# Side-chain swaps in an antibody Fv against an AMED_5909 family protein

The target is an AMED_5909 family protein from Allokutzneria.

Target sequence: MRVTTWSQAMGVRTLRDAHEAVRQLRPAPDAPLRDWRDFHERSAAVYTQVADVDRGHHHEALYWVNRDTERAHDFAQLIDRAIRGPR

Starting Fv, numbered sequentially along each chain: VH: QVQLLESGGKLVKPGGSLRLSCAASGFTISTSKMIWIRQAPGKGLEWISYIRYIDGEKIYADSLMGRFTISRDNAKNSLYLQMNSLRTEDTAVYYCARGGVKILTPLDVDDDGFHWGQGTLVTVSS VL: DIVMTQSPLSLPVTPGEPASISCRSSQSLEDVHGEQDLEWYLQKPGQSPQLLIYLASTRYSGVPDRFSGSGSGTDFTLKISRVEAEDAGVYYCMQDLFYPYTFGGGTKVEIK

None of these antibodies has been made or tested; all structures and binding effects are computed predictions.

## Trial 1

The heavy-chain swaps are K33->T, Y50->W and D112->E. The original lysine and aspartate form salt bridges with target D74 and R81, respectively, and the tyrosine hydrogen-bonds to target E70. The variant is predicted to lose much of the starting affinity and is dropped. It cannot be placed reliably, so disrupted polar pairing is only a plausible cause.

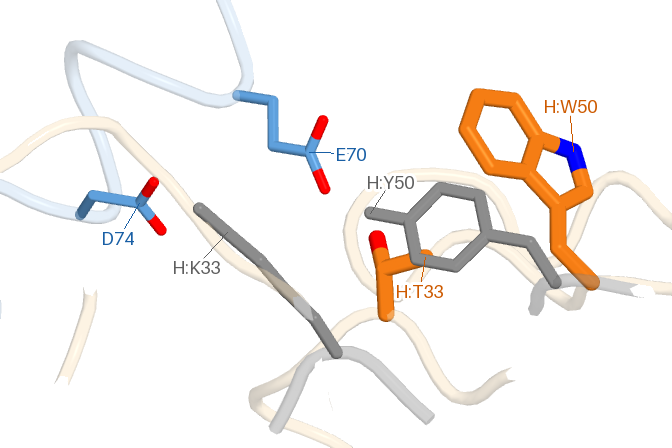
Heavy-chain K33->T and Y50->W are overlaid on the earlier pose near target E70 and D74, with old side chains gray, new ones orange and target residues blue. Throughout, dashed lines are the polar contacts of just the one model drawn; some don't hold up in repeat predictions, and the text doesn't count them.

## Trial 2

Heavy-chain L104->P alters a contact with target P29 and W36, while light-chain L97->I and F98->Y alter residues touching target Y63 and W64. The modelled grip tightens, and all three swaps are kept. The proline still meets W36, the isoleucine retains backbone hydrogen bonds but leaves W64, and the tyrosine preserves the aromatic contacts. Proline may stiffen CDR-H3, though its contribution is not isolated.

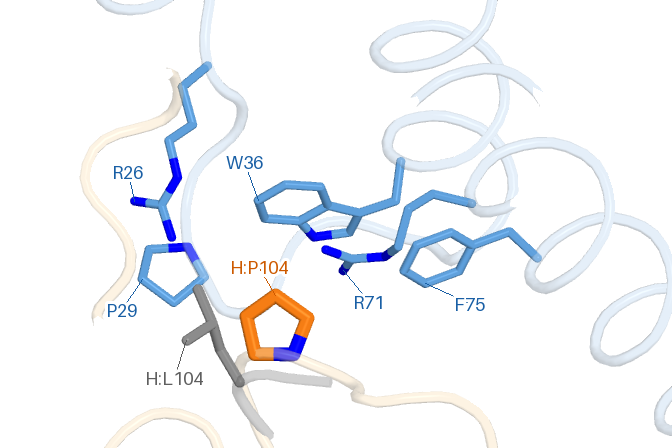
Heavy-chain L104->P is shown with target P29, W36 and F75.

## Trial 3

Heavy-chain K102->Y replaces a lysine near the like charge of target R67, and heavy-chain P104->M replaces the proline against target W36. The predicted call is far worse than the best design so far. The tyrosine keeps a backbone hydrogen bond to target R71, but the methionine meets target P29 instead of W36. Neighboring loop contacts also shift, which may outweigh any relief of repulsion.

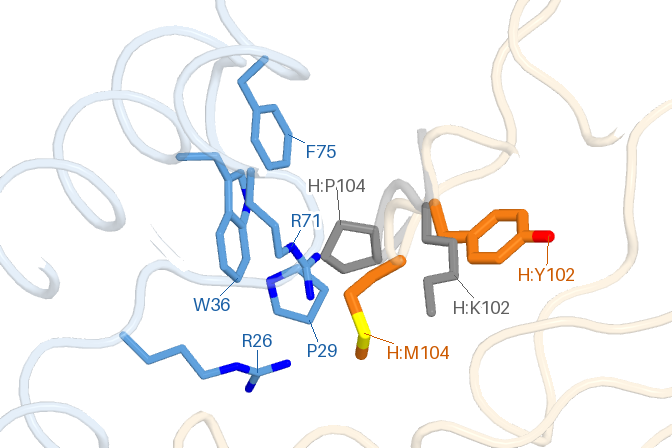
Heavy-chain P104->M and K102->Y appear beside target P29, W36 and R71.

## Trial 4

Light-chain V32->D and I97->E replace a valine nestled among target H19, Y47 and W64 and an isoleucine whose backbone bonds to target Y63 and R67. Predicted binding drops sharply, with no dependable pose. Burying a carboxylate among aromatic rings is probably costly.

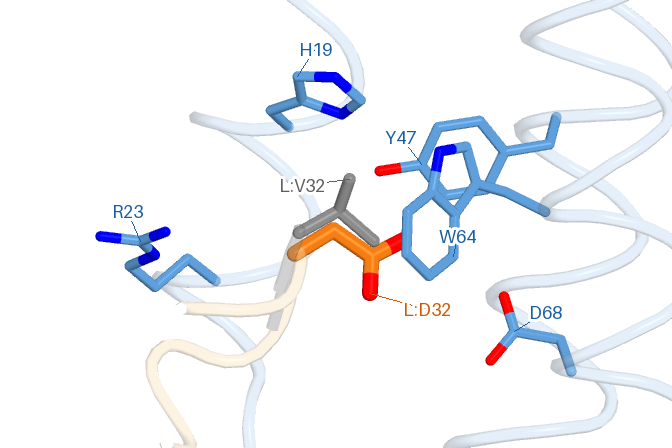
Light-chain V32->D is overlaid on the earlier pose among target H19, Y47 and W64.

## Trial 5

Heavy-chain G26->L changes a residue without a steady partner, and heavy-chain I103->L changes one touching target L78. The variant is predicted to perform on par with the best design so far and is not adopted. The first leucine only grazes target R87, while the second adds target F75, apparently to little benefit.

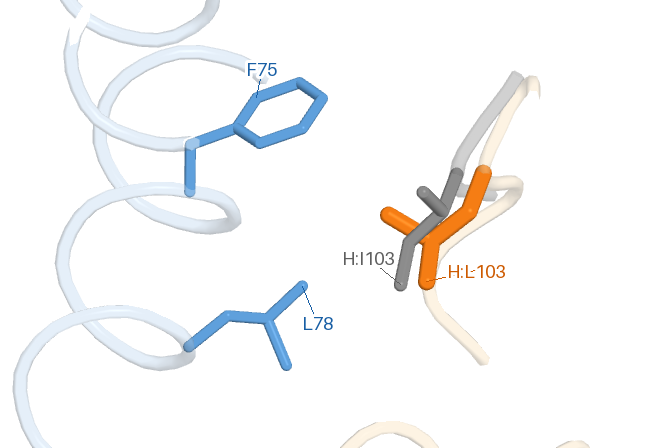
Heavy-chain I103->L is shown with target F75 and L78.

## Trial 6

Heavy-chain P104->R and D110->E alter contacts with target W36 and P86, and light-chain D96->E changes a residue whose backbone bonds to target R67. The variant is expected to lose considerable affinity. No trustworthy pose emerges to explain this, although arginine may be too long and polar for the proline's site.

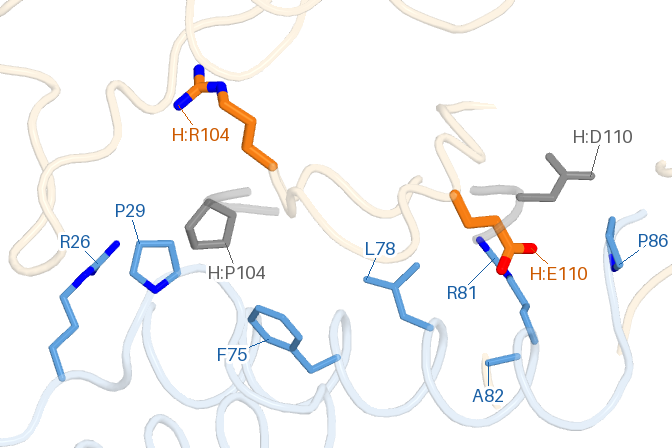
Heavy-chain P104->R and D110->E appear with target P29, F75, R81 and P86.

## Trial 7

Light-chain D96->L revisits the backbone partner of target R67, and light-chain Y98->M replaces the ring lying against target Y63 and W64. The modelled grip becomes much looser. The leucine keeps the backbone bond, while the methionine offers only a backbone bond to Y63. Lost aromatic packing, or lost negative charge near R67, could be responsible.

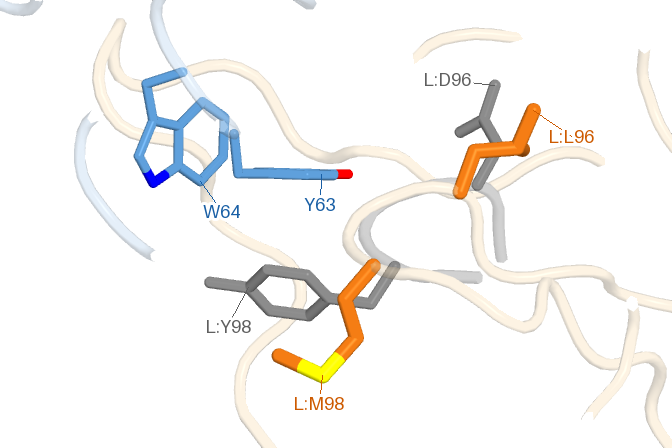
Light-chain Y98->M and D96->L are shown with target Y63 and W64.

## Trial 8

The light-chain swaps are H33->N and E35->N. The histidine touches target F39 and hydrogen-bonds to target D68, and the glutamate pairs with target R26. The predicted call is far worse. The pose is uncertain, but asparagine may be too short to replace these interactions.

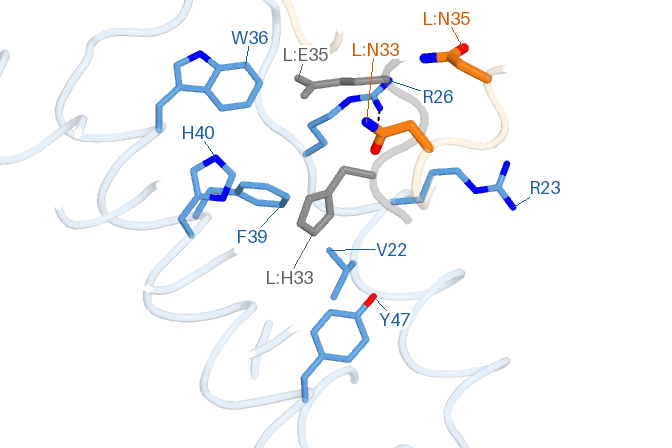
Light-chain H33->N and E35->N appear near target R26, W36 and F39.

## Trial 9

Heavy-chain T105->N changes a residue hydrogen-bonded to the backbone of target P29, and light-chain E35->F replaces the salt-bridge partner of target R26. Predicted binding rises, and both swaps are carried forward. The asparagine rests against target P29 and D30, and the phenylalanine against target R26 and W36. A ring covering both arginine and tryptophan may be worth more than the charge pair, though either swap could supply the gain.

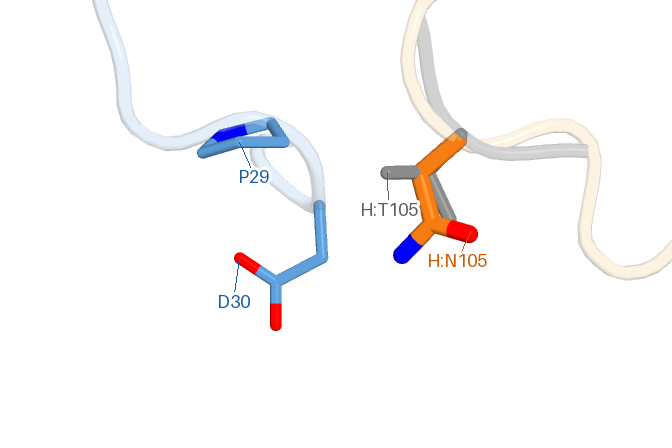
Heavy-chain T105->N is shown beside target P29 and D30.

## Trial 10

Heavy-chain Y53->S and I54->L accompany light-chain F35->I. The tyrosine touches target H73 and Q77 and hydrogen-bonds to target D74, the isoleucine meets target T69, E70 and H73, and the phenylalanine covers target R26 and W36. The variant is predicted to perform worse than the best design so far. Leucine preserves its site's contacts, but the serine and new isoleucine scarcely reach the target, suggesting that the missing rings matter.

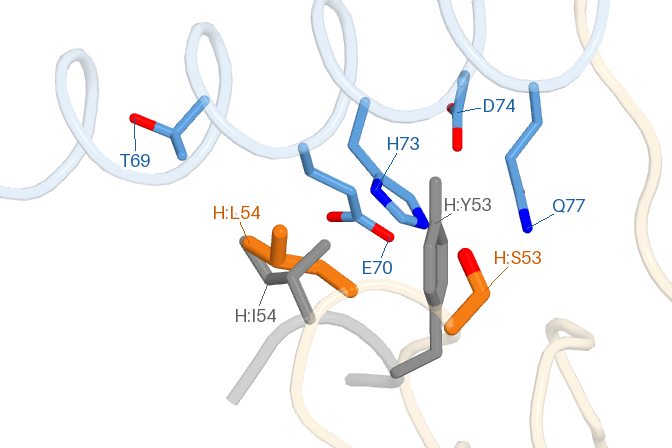
Heavy-chain Y53->S and I54->L appear with target T69, E70, H73, D74 and Q77.

## Trial 11

Heavy-chain Y50->T replaces a hydrogen-bond partner of target E70, and heavy-chain P104->L restores leucine against target P29 and W36. The variant is predicted to lose affinity. The threonine makes no lasting contact, and heavy-chain K33 switches its salt bridge from target D74 to E70. The leucine keeps the proline's partners while its neighbors lose contacts, so either swap may contribute.

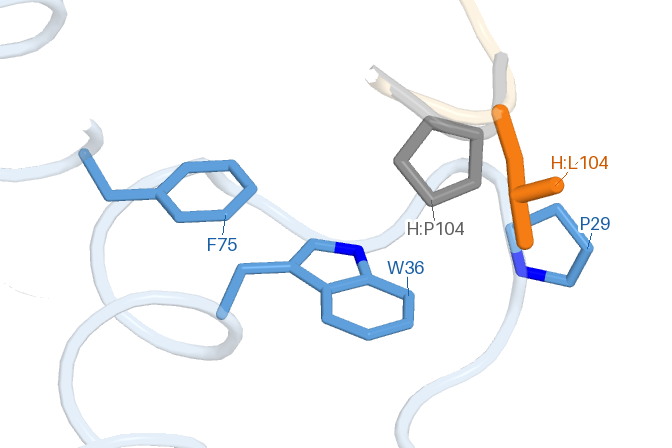
Heavy-chain P104->L is shown with target P29, W36 and F75.

## Trial 12

Light-chain H33->Y changes a residue touching target F39 and hydrogen-bonded to target R26, S43 and D68. Light-chain Y98->F removes a hydroxyl beside target Y63 and W64. The modelled grip stays about as tight, and neither swap is kept. The new tyrosine adds target V22, H40 and W64 but loses the S43 bond, perhaps an even trade. The phenylalanine holds the same partners, suggesting that the hydroxyl is dispensable.

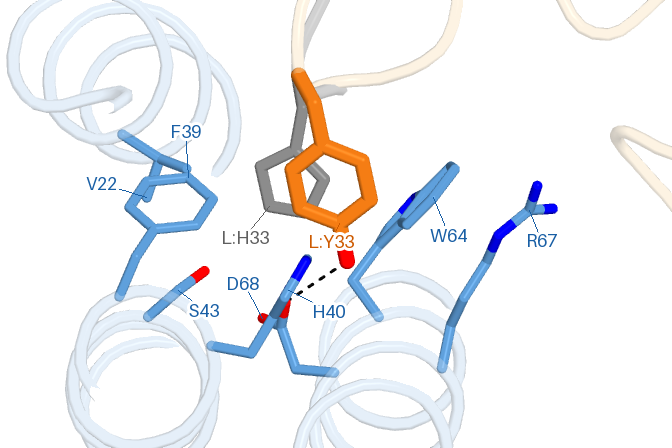
Light-chain H33->Y appears among target V22, F39, H40, S43, W64 and D68.

## Trial 13

Heavy-chain D111->V changes a residue whose backbone bonds to target R81, and light-chain A56->G changes one with no stable contact. The predicted call is better, and both swaps are kept. The valine lies against target R81 and I83, while heavy-chain D110 gains a salt bridge to R81 and contact with target L78. The glycine remains unengaged, so a better-seated CDR-H3 is the likelier explanation, though the swaps are not tried separately.

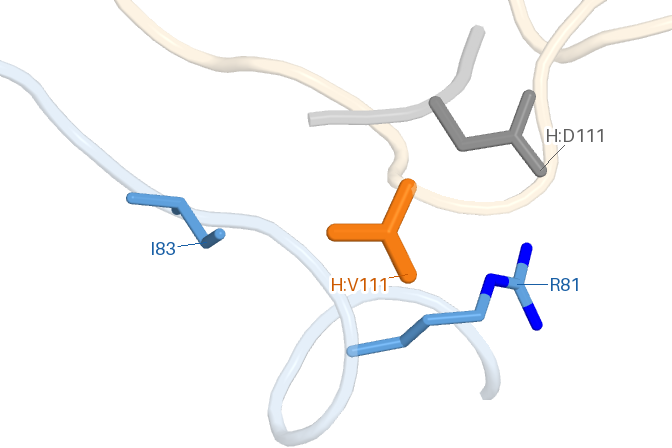
Heavy-chain D111->V is shown with target R81 and I83.

## Trial 14

Heavy-chain I54->Q changes the residue against target T69, E70 and H73, and heavy-chain D110->N neutralizes a partner of target R81. Predicted binding drops steeply. The glutamine hydrogen-bonds to the T69 backbone but leaves H73, and the asparagine only brushes R81. The lost salt bridge and packing probably outweigh the new bond.

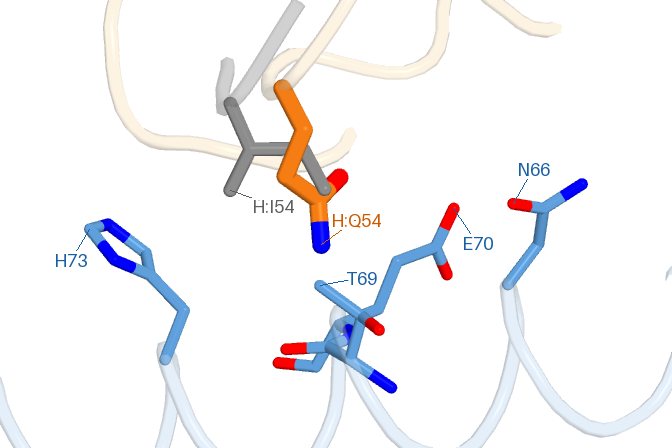
Heavy-chain I54->Q appears beside target N66, T69, E70 and H73.

## Trial 15

Light-chain V32->P replaces the valine among target H19, Y47 and W64, and light-chain F35->E replaces the ring over target R26 and W36. The variant is predicted to perform far worse than the best design so far. Proline, lacking an amide hydrogen, loses a backbone bond to target R23, and it also leaves Y47. The glutamate forms salt bridges with target R26 and R71, which apparently cannot offset the losses.

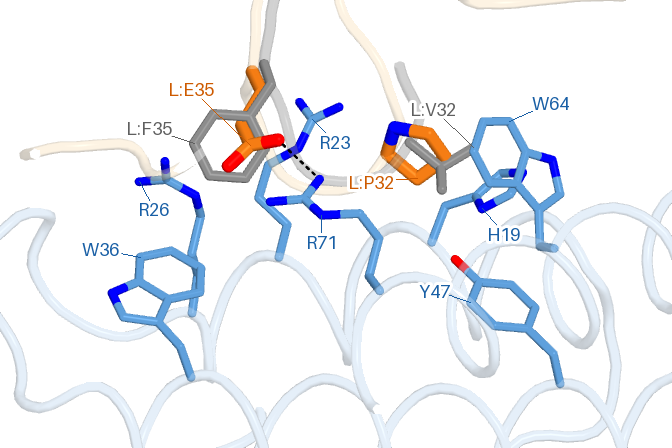
Light-chain V32->P and F35->E are shown with target R23, R26, W36, Y47 and R71.

## Trial 16

Heavy-chain Y53->Q replaces the ring at target H73, D74 and Q77, and light-chain F35->L the ring at target R26 and W36. A large loss of affinity is predicted. The glutamine hydrogen-bonds to H73 and D74 but gives up Q77, and the leucine merely skims target R71. As in trial 10, at least one site seems to need a broad aromatic face.

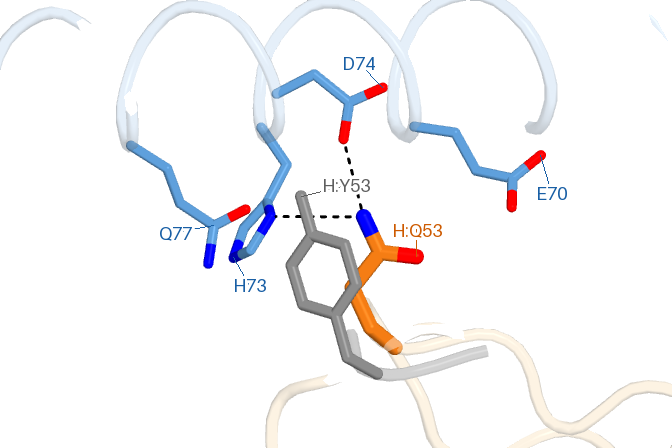
Heavy-chain Y53->Q appears with target E70, H73, D74 and Q77.

## Trial 17

Heavy-chain V101->K enlarges a residue against target D74 and L78, and light-chain V32->W enlarges the one among target H19, Y47 and W64. The modelled grip is far looser. The lysine hydrogen-bonds to target Q77, but heavy-chain T31 loses its own bond there. The tryptophan bonds to H19 but loses Y47. The added bulk may push neighboring contacts out of register.

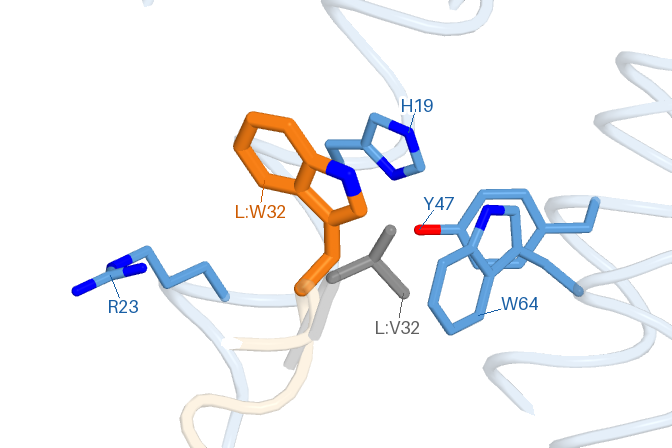
Light-chain V32->W is shown among target H19, R23, Y47 and W64.

## What the predictions favor

The best design comes from trial 13 and is predicted to bind far better than the start, with a confidently modelled interface. It carries heavy-chain L104->P, T105->N and D111->V, and light-chain E35->F, A56->G, L97->I and F98->Y.

Final Fv: VH: QVQLLESGGKLVKPGGSLRLSCAASGFTISTSKMIWIRQAPGKGLEWISYIRYIDGEKIYADSLMGRFTISRDNAKNSLYLQMNSLRTEDTAVYYCARGGVKIPNPLDVDVDGFHWGQGTLVTVSS VL: DIVMTQSPLSLPVTPGEPASISCRSSQSLEDVHGFQDLEWYLQKPGQSPQLLIYLGSTRYSGVPDRFSGSGSGTDFTLKISRVEAEDAGVYYCMQDIYYPYTFGGGTKVEIK

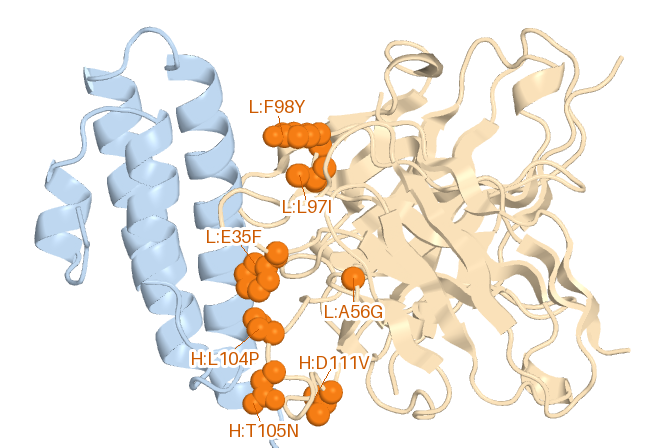
The final complex shows the target in pale blue, the binder in pale orange and the changed side chains as orange spheres.

The predictions favor aromatic rings at heavy-chain 53, against target H73 and Q77; at light-chain 35, against target R26 and W36; and at light-chain 98, against target Y63 and W64. Light-chain 33 accepts histidine or tyrosine, both able to hydrogen-bond to target D68. Compact nonpolar side chains suit light-chain V32 and heavy-chain I54, V101, P104 and V111. Around this packing, heavy-chain K33 and Y50 engage target D74 and E70, while heavy-chain D110 and D112 pair with target R81.

Because every trial combines swaps, these preferences remain inferences. They argue against charge or extra bulk at the compact sites, proline at light-chain 32, breaking the heavy-chain polar pairs, and trading the rings for aliphatic or polar side chains, even when new hydrogen bonds or salt bridges result.